Substitutions in a nanobody designed against an HxsD-like protein

The target is an HxsD-like protein from Negativicutes, possibly a single domain of it, with the sequence: MNDSRDVKKSIMREYPQLLYPRSVIEQAVSDYAHICRIDLQTGPQVTICRFYDSRAPLQLTVQEFSNYLIELINKRGTSCLS

The starting binder is a nanobody (VHH), numbered sequentially along its chain: QVQLQESGGGLVQPGGSLTLSCAASGYTDGIVYMGWFRQAPGKENEGVAAIRVRGGLTTYADSVKGRFTISRDNAKDTVYLRMNSLKPEDTAIYYCASVALNPRYGLGREYWGQGTQVTVSS

Predicted complex (target, then binder):
């Protein structure tokens, strides 16, 4: 039985770097620092985020973070060049 | 939800040309980027080219710069990859991908097509 008391539960998401620039992901991680912990692992083609210790429900936090990334990409216009 | 359909793959000789198409359908209003990825046998999926819907900015992998051109037809929600000066190392399954913004929770994500084979062989 999966128990919500297990503070070591985490969710991982992969973000293709061509579609999600690393600088945007780093900004979003910084903006979420007071909400949850996010560990970054950057490979040649993807950035992997591991989300844990969230002050809000973890699955909801990951969904909101993913939407926030896309909002940042849309707002910046040319973020993949920076 | 977004659906992506690739077309235009095939067999060409080195130095030849192909144009791939990707038509987006469904909830397309939130699309921010569309682009192309490819996967060669025994290799990881790699990004090839992307175009930003707002402003039309293009990005290319170093291995294809000067040979490939991505473009978009805004009226048809379709992107094209014109591939010139093709080399055997361009042989791969080419996947169309999109990133779409949805202001509702759980709806921002990437979508993938099923892929189209490009084979460059003498």
């Amino acid at each position: 039985m999966n128990d919500s008391r297990d503070v070591k539960k985490s969710i991982m998401r992969e973000y293709p770097q061509l579609l999600y620039p690393r600088s945007v992901i780093e900004q979003a991680v910084s903006d979420y620092a007071h909400i949850c912990r996010i560990d970054l692992q950057t490979g040649p083609q993807v950035t992997i985020c591991r989300f844990y210790d969230s002050r809000a429900p973890l699955q909801l936090t990951v969904q909101e973070f993913s939407n926030y990334l896309i909002e940042l990409i849309n707002k910046r216009g040319t973020s993949c060049l920076s | 939800q977004v659906q992506l359909q690739e077309s235009g793959g095939g067999l060409v000789q080195p130095g030849g040309s192909l144009t791939l198409s990707c038509a987006a359908s469904g909830y397309t209003d939130g699309i921010v980027y569309m682009g192309w990825f490819r996967q060669a046998p025994g290799k990881e999926n790699e990004g090839v080219a992307a175009i930003r819907v707002r402003g039309g900015l293009t990005t290319y992998a170093d291995s294809v710069k000067g040979r490939f051109t991505i473009s978009r037809d805004n009226a048809k929600d379709t992107v094209y990859l014109r591939m010139n000066s093709l080399k055997p190392e361009d042989t791969a399954i080419y996947y169309c991908a999109s990133v779409a913004l949805n202001p509702r929770y759980g709806l921002g994500r990437e979508y993938w097509g099923q892929g189209t084979q490009v084979t460059v062989s003498s």

All structures and changes in binding described here come from computation, not from experiment.

The first design carries V32F/L57F/R104L. In the starting binder, V32 in CDR1 rests against target N74, while L57 in CDR2 and R104 in CDR3 make no lasting contact. The variant is a poorer predicted binder than the start. It cannot be placed reliably on the target, and although phenylalanine may crowd the space around position 32, the three effects cannot be separated.

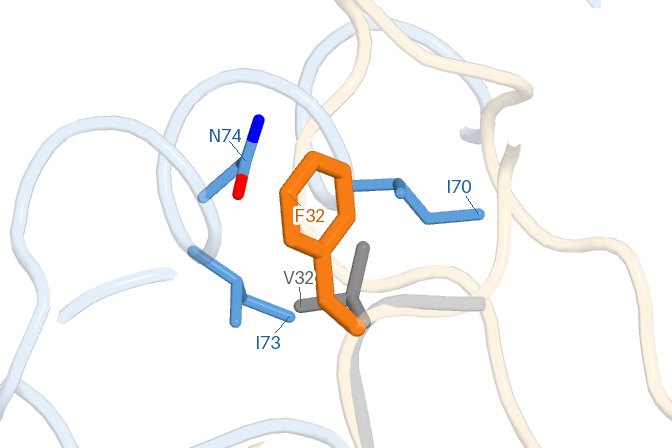
V32F is overlaid on the earlier pose near target I70, I73 and N74, with the old side chain gray, the new one orange and target residues blue. The close-ups each come from a single predicted structure, whose polar contacts are dashed; the discussion ignores those that don't recur across predictions.

A50I/R104K/Y105N changes A50 in CDR2, which lies against target L18, and two CDR3 residues without stable contacts. Predicted binding is reduced relative to the start. No dependable model of the complex emerges. Isoleucine may be too bulky where alanine fits, but either CDR3 substitution could also be responsible.

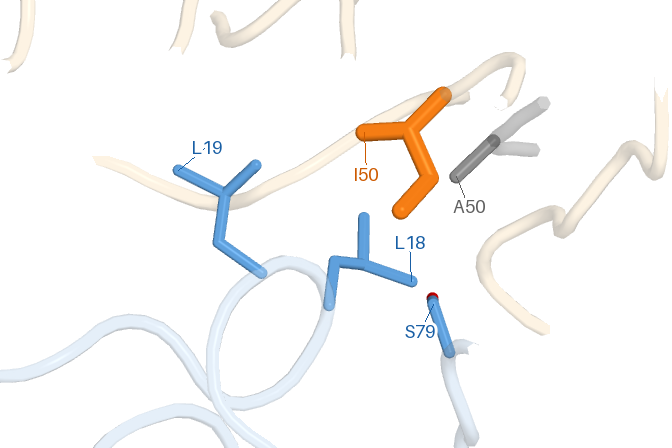
A50I is shown with target L18, L19 and S79.

N102R replaces a CDR3 asparagine that has no consistent partner on the target. This design is a poorer predicted binder than the start. Its placement is uncertain, and contacts do not explain the result; the added positive charge or a change in loop shape may be involved.

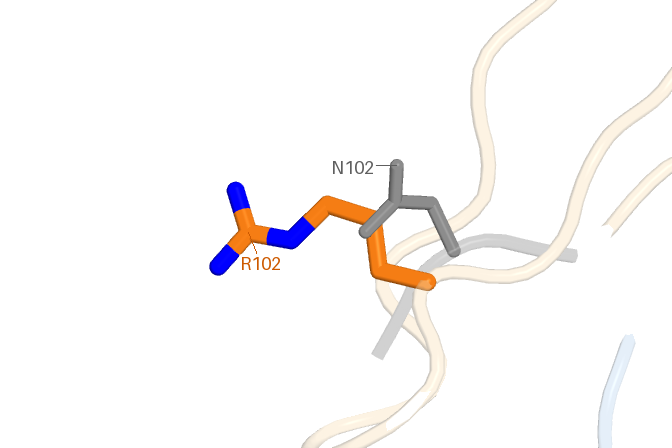
N102R is shown with no target residue close enough to draw.

R54G removes the side chain of a CDR2 arginine that hydrogen-bonds to the backbone of target N74. Compared with the start, predicted binding is reduced. The new contacts are unresolved, but glycine has no side chain to reach the target backbone and may also loosen the loop.

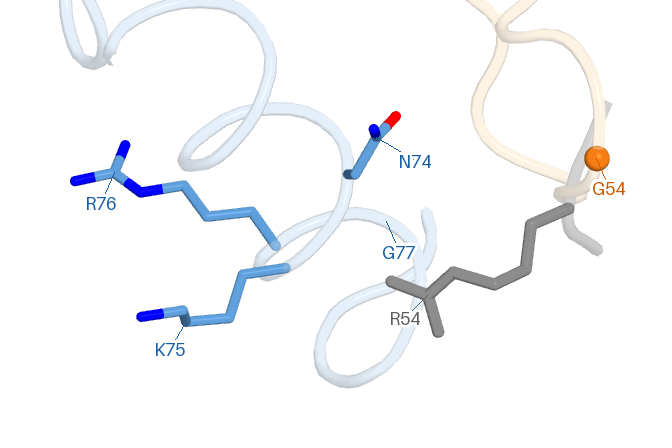
R54G is shown with target N74, K75, R76 and G77.

In CDR3, G108 forms a hydrogen bond from its backbone to target N67, and G108N gives it a side chain. The result is a poorer predicted binder than the start, with no well-defined bound arrangement. The bond plausibly depends on the close approach or backbone geometry that glycine allows.

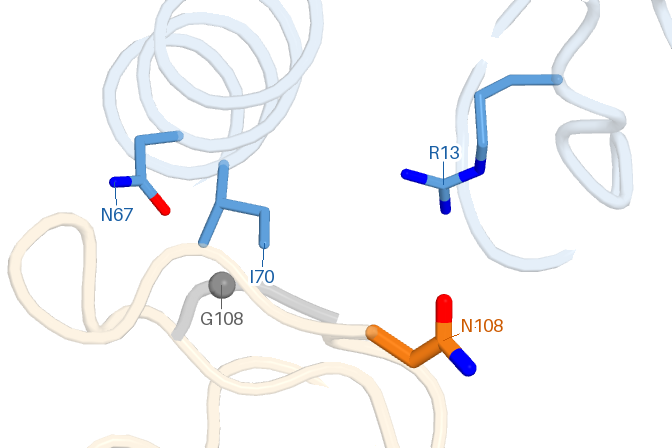
G108N is overlaid on the earlier pose with target R13, N67 and I70.

L57S/T58A/E110M alters two CDR2 residues that lack steady contacts, together with E110 in CDR3. This glutamate forms a salt bridge with target R13 and both touches and hydrogen-bonds to target Y20. Predicted binding is reduced from the starting level, and the complex cannot be modelled with confidence. Loss of the carboxylate is a likely cause, though it is not isolated here.

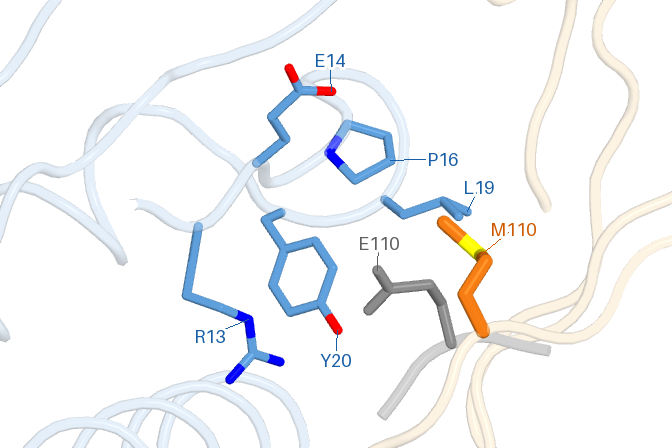
E110M is shown with target R13, E14, P16, L19 and Y20.

E110L changes only that glutamate, the partner of target R13 and Y20. It yields a poorer predicted binder than the start. No reliable contacts can be assigned, but a leucine side chain can form neither a salt bridge nor a hydrogen bond, which suggests that nonpolar packing is not enough here.

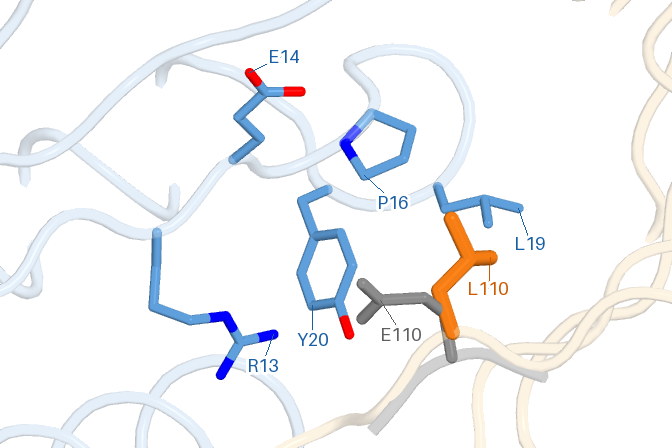
E110L is overlaid on the earlier pose with target R13, E14, P16, L19 and Y20.

Y105K puts lysine in place of a CDR3 tyrosine that does not consistently meet the target. Against the start, predicted binding is reduced. The binding mode is unclear, although target E64 and E71 lie in the vicinity. A positive charge near acidic residues is therefore no guarantee of a predicted gain.

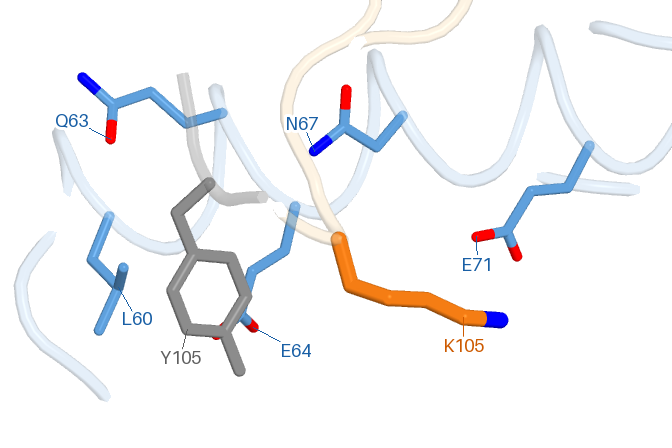
Y105K is overlaid on the earlier pose with target L60, Q63, E64, N67 and E71.

V32N exchanges the valine that touches target N74 for a polar residue of similar size. The design is a poorer predicted binder than the start and has no trustworthy placement. Together with the earlier design containing V32F, this suggests a preference for a compact nonpolar side chain against this target helix.

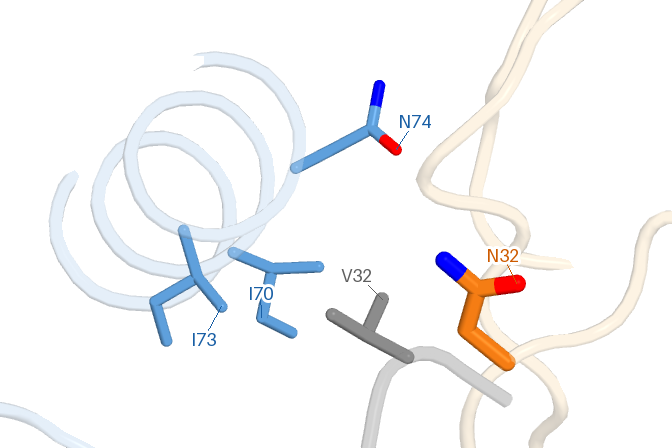
V32N is shown with target I70, I73 and N74.

Y33L/Y105D/L107S is also made from the starting binder. There, Y33 in CDR1 lies against target I73, Y105 has no stable contact, and L107 in CDR3 only grazes target N67. Predicted binding is greatly improved, and all three substitutions are carried forward in the best design so far. L33 now packs against target L19, D105 has no steady partner, and S107 lightly brushes target Q63 and N67. Binder R52 loses its packing against target G77. Leucine may fit the hydrophobic surface better than tyrosine, and the CDR3 substitutions may suit a largely exposed loop, but none can be credited alone.

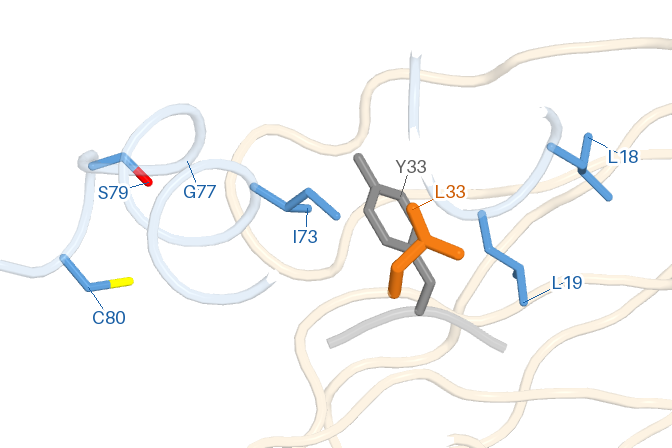
Y33L is shown with target L18, L19, I73, G77, S79 and C80.

L33W places a large aromatic residue where leucine meets target L19. This is a much poorer predicted binder than the best design so far. Its position on the target cannot be established, and the likely reason is that tryptophan overfills the available space.

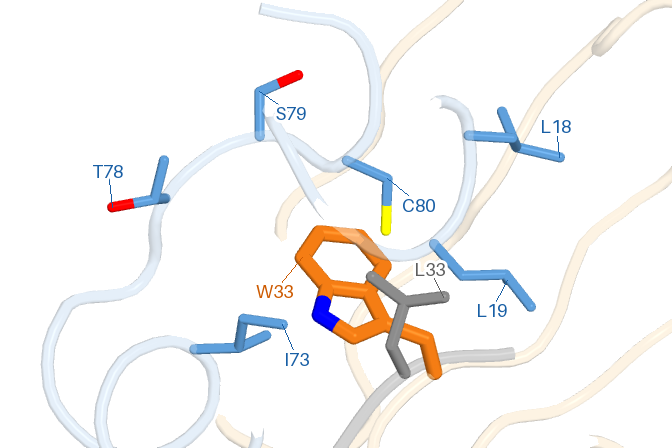
L33W is shown with target L18, L19, I73, T78, S79 and C80.

In the best design so far, R54 lies against target G77, and R54M swaps it for a long, uncharged residue. Predicted binding is reduced. Methionine makes only glancing contact with target N74, G77 and T78, suggesting that length does not make up for the missing guanidinium group.

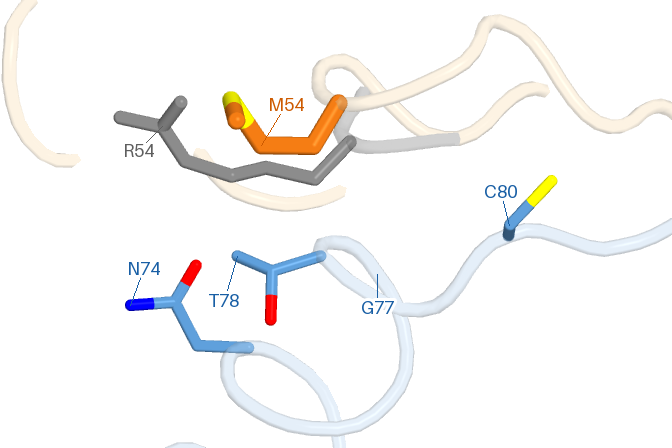
R54M is shown with target N74, G77, T78 and C80.

R54S puts a short polar residue at the same position beside target G77. The variant is a poorer predicted binder than the best design so far. Serine scarcely reaches target G77, and binder V32 loses its contact with target I70. A hydroxyl can form hydrogen bonds, but this site probably also needs arginine's reach.

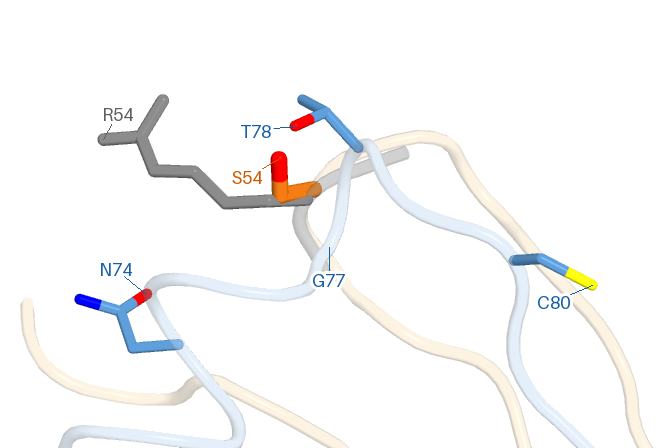
R54S is shown with target N74, G77, T78 and C80.

L33I/R52L/L101K alters all three CDRs. Beforehand, L33 touches target L19, R52 lies against target R76, and L101 rests on target I70 and E71. Predicted binding is essentially unchanged, and the substitutions are not kept. I33 still meets target L19, L52 only skims target I73 and G77, and K101 retains target I70, while binder R54 gains contact with target T78. Isoleucine and the aliphatic stem of lysine may each stand in for leucine, although gains and losses could also cancel.

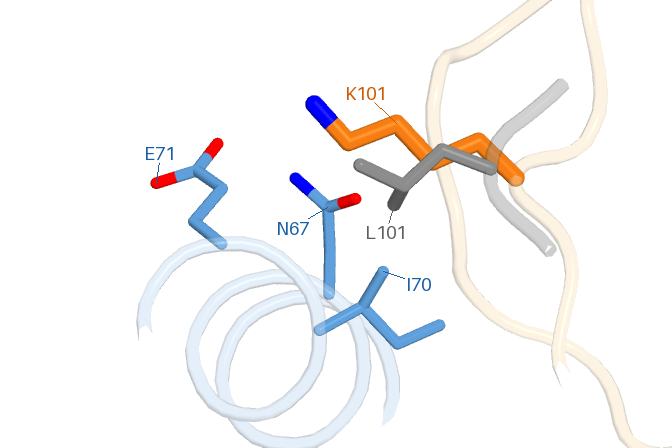
L101K is shown with target N67, I70 and E71.

L33N/R54H/G106K replaces the leucine on target L19, the arginine on target G77 and a CDR3 glycine whose backbone hydrogen-bonds to target N67. Relative to the best design so far, predicted binding is sharply reduced. No credible complex is obtained. Each substitution could disturb a different part of the interface, so their shares of the loss are unknown.

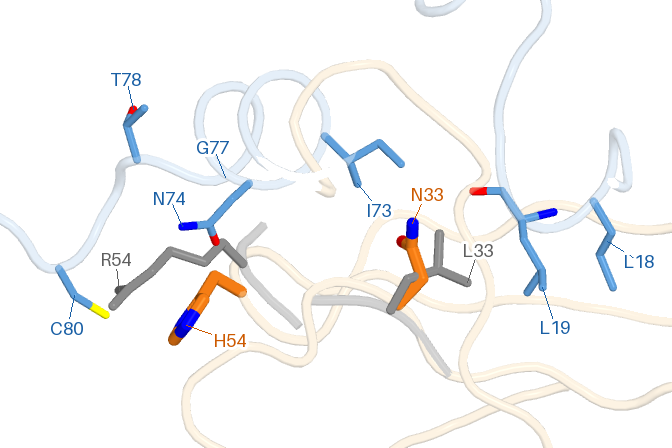
R54H and L33N are overlaid on the earlier pose with target L18, L19, I73, N74, G77, T78 and C80.

R109G removes a CDR3 arginine that is in marginal contact with target I70. The design is a better predicted binder and becomes the best design so far. G109 has the same faint contact, so the interface does not explain the gain. Lower positive charge or greater freedom in the loop may contribute.

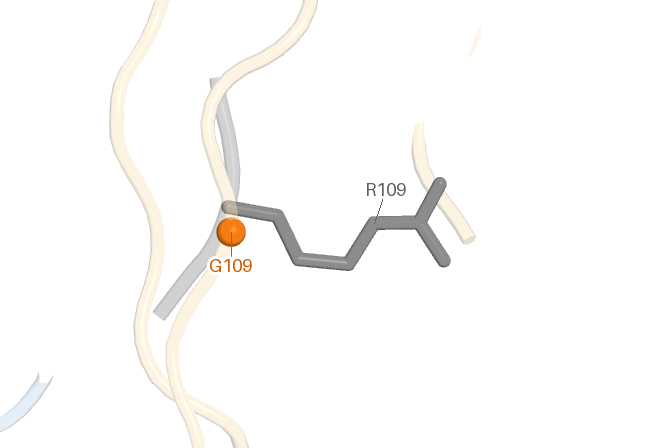
R109G is shown with no target residue near enough to draw.

G55D, added to the design carrying R109G, introduces aspartate at a CDR2 position without a regular target contact. Predicted binding is improved, making this the best design so far. D55 itself still has no partner, but binder R52 gains a hydrogen bond to the backbone of target G77, and binder R54 gains one to the backbone of target R76. Binder L101 also gains contact with target N67. The aspartate may act indirectly, by steadying the loop or orienting the neighboring arginines.

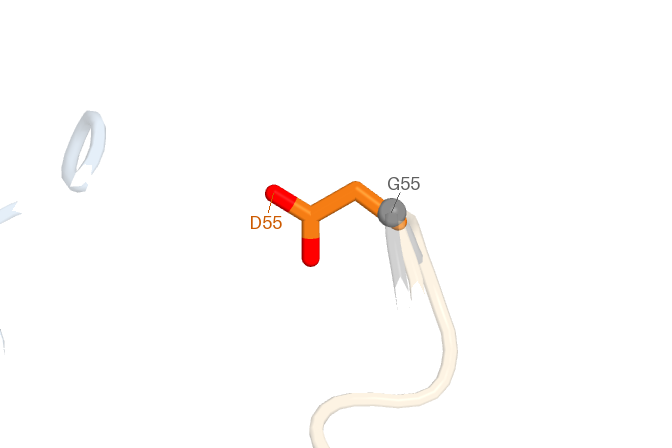
G55D is shown with no target residue within drawing distance.

R52G/S107T/E110L is built on that design, in which R52 hydrogen-bonds to the backbone of target I73, R76 and G77, and S107 just reaches target N67. Binder E110 rests on target L19 and Y20 and hydrogen-bonds to the latter. The combination is a poorer predicted binder. G52 and T107 make no persistent contact, and L110 lies against target P16 instead. Binder L33 gains contact with target I73, but binder R54 loses its bond to target R76. The lost hydrogen bonds probably outweigh the new packing, in keeping with the earlier result for E110L alone.

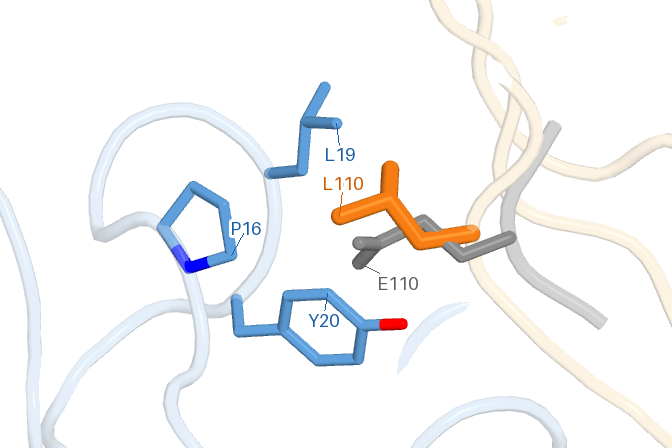
E110L is shown with target P16, L19 and Y20.

The best design overall carries Y33L/G55D/Y105D/L107S/R109G. It is a much better predicted binder than the start, and its interface is modelled with confidence. Its sequence is: QVQLQESGGGLVQPGGSLTLSCAASGYTDGIVLMGWFRQAPGKENEGVAAIRVRDGLTTYADSVKGRFTISRDNAKDTVYLRMNSLKPEDTAIYYCASVALNPRDGSGGEYWGQGTQVTVSS

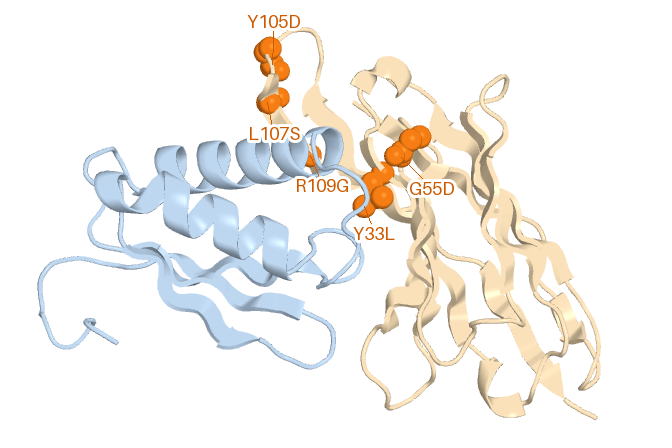
The whole final complex is shown with the target pale blue, the binder pale orange and the side chains that differ from the start as orange spheres.

The predictions favor a binder that covers the target's hydrophobic patch at P16, L18, L19 and Y20, along with the helix face from N67 to N74. Binder L33, F37, A50 and T59 cover the patch, V32 and L101 lie along the helix, and V99 spans both. Compact aliphatic side chains appear to suit binder positions 32 and 33, while the roles of binder F37, T59 and V99 rest on modelled contacts alone.

Around this core, the predictions favor specific hydrogen bonds. Binder R52 and R54 reach the target backbone where the helix gives way to a loop, with the evidence for arginine clearest at position 54. Binder E110 bonds to target Y20, and the backbone of binder G108 bonds to target N67. At positions with little contact, binder D55 and G109 each improve predicted binding, whereas D105 and S107 are supported only in combination with L33. In the binder, the predictions argue against tryptophan at 33, asparagine at 32 or 108, replacing R54, a nonpolar residue at 110, and new positive charges at 102 or 105.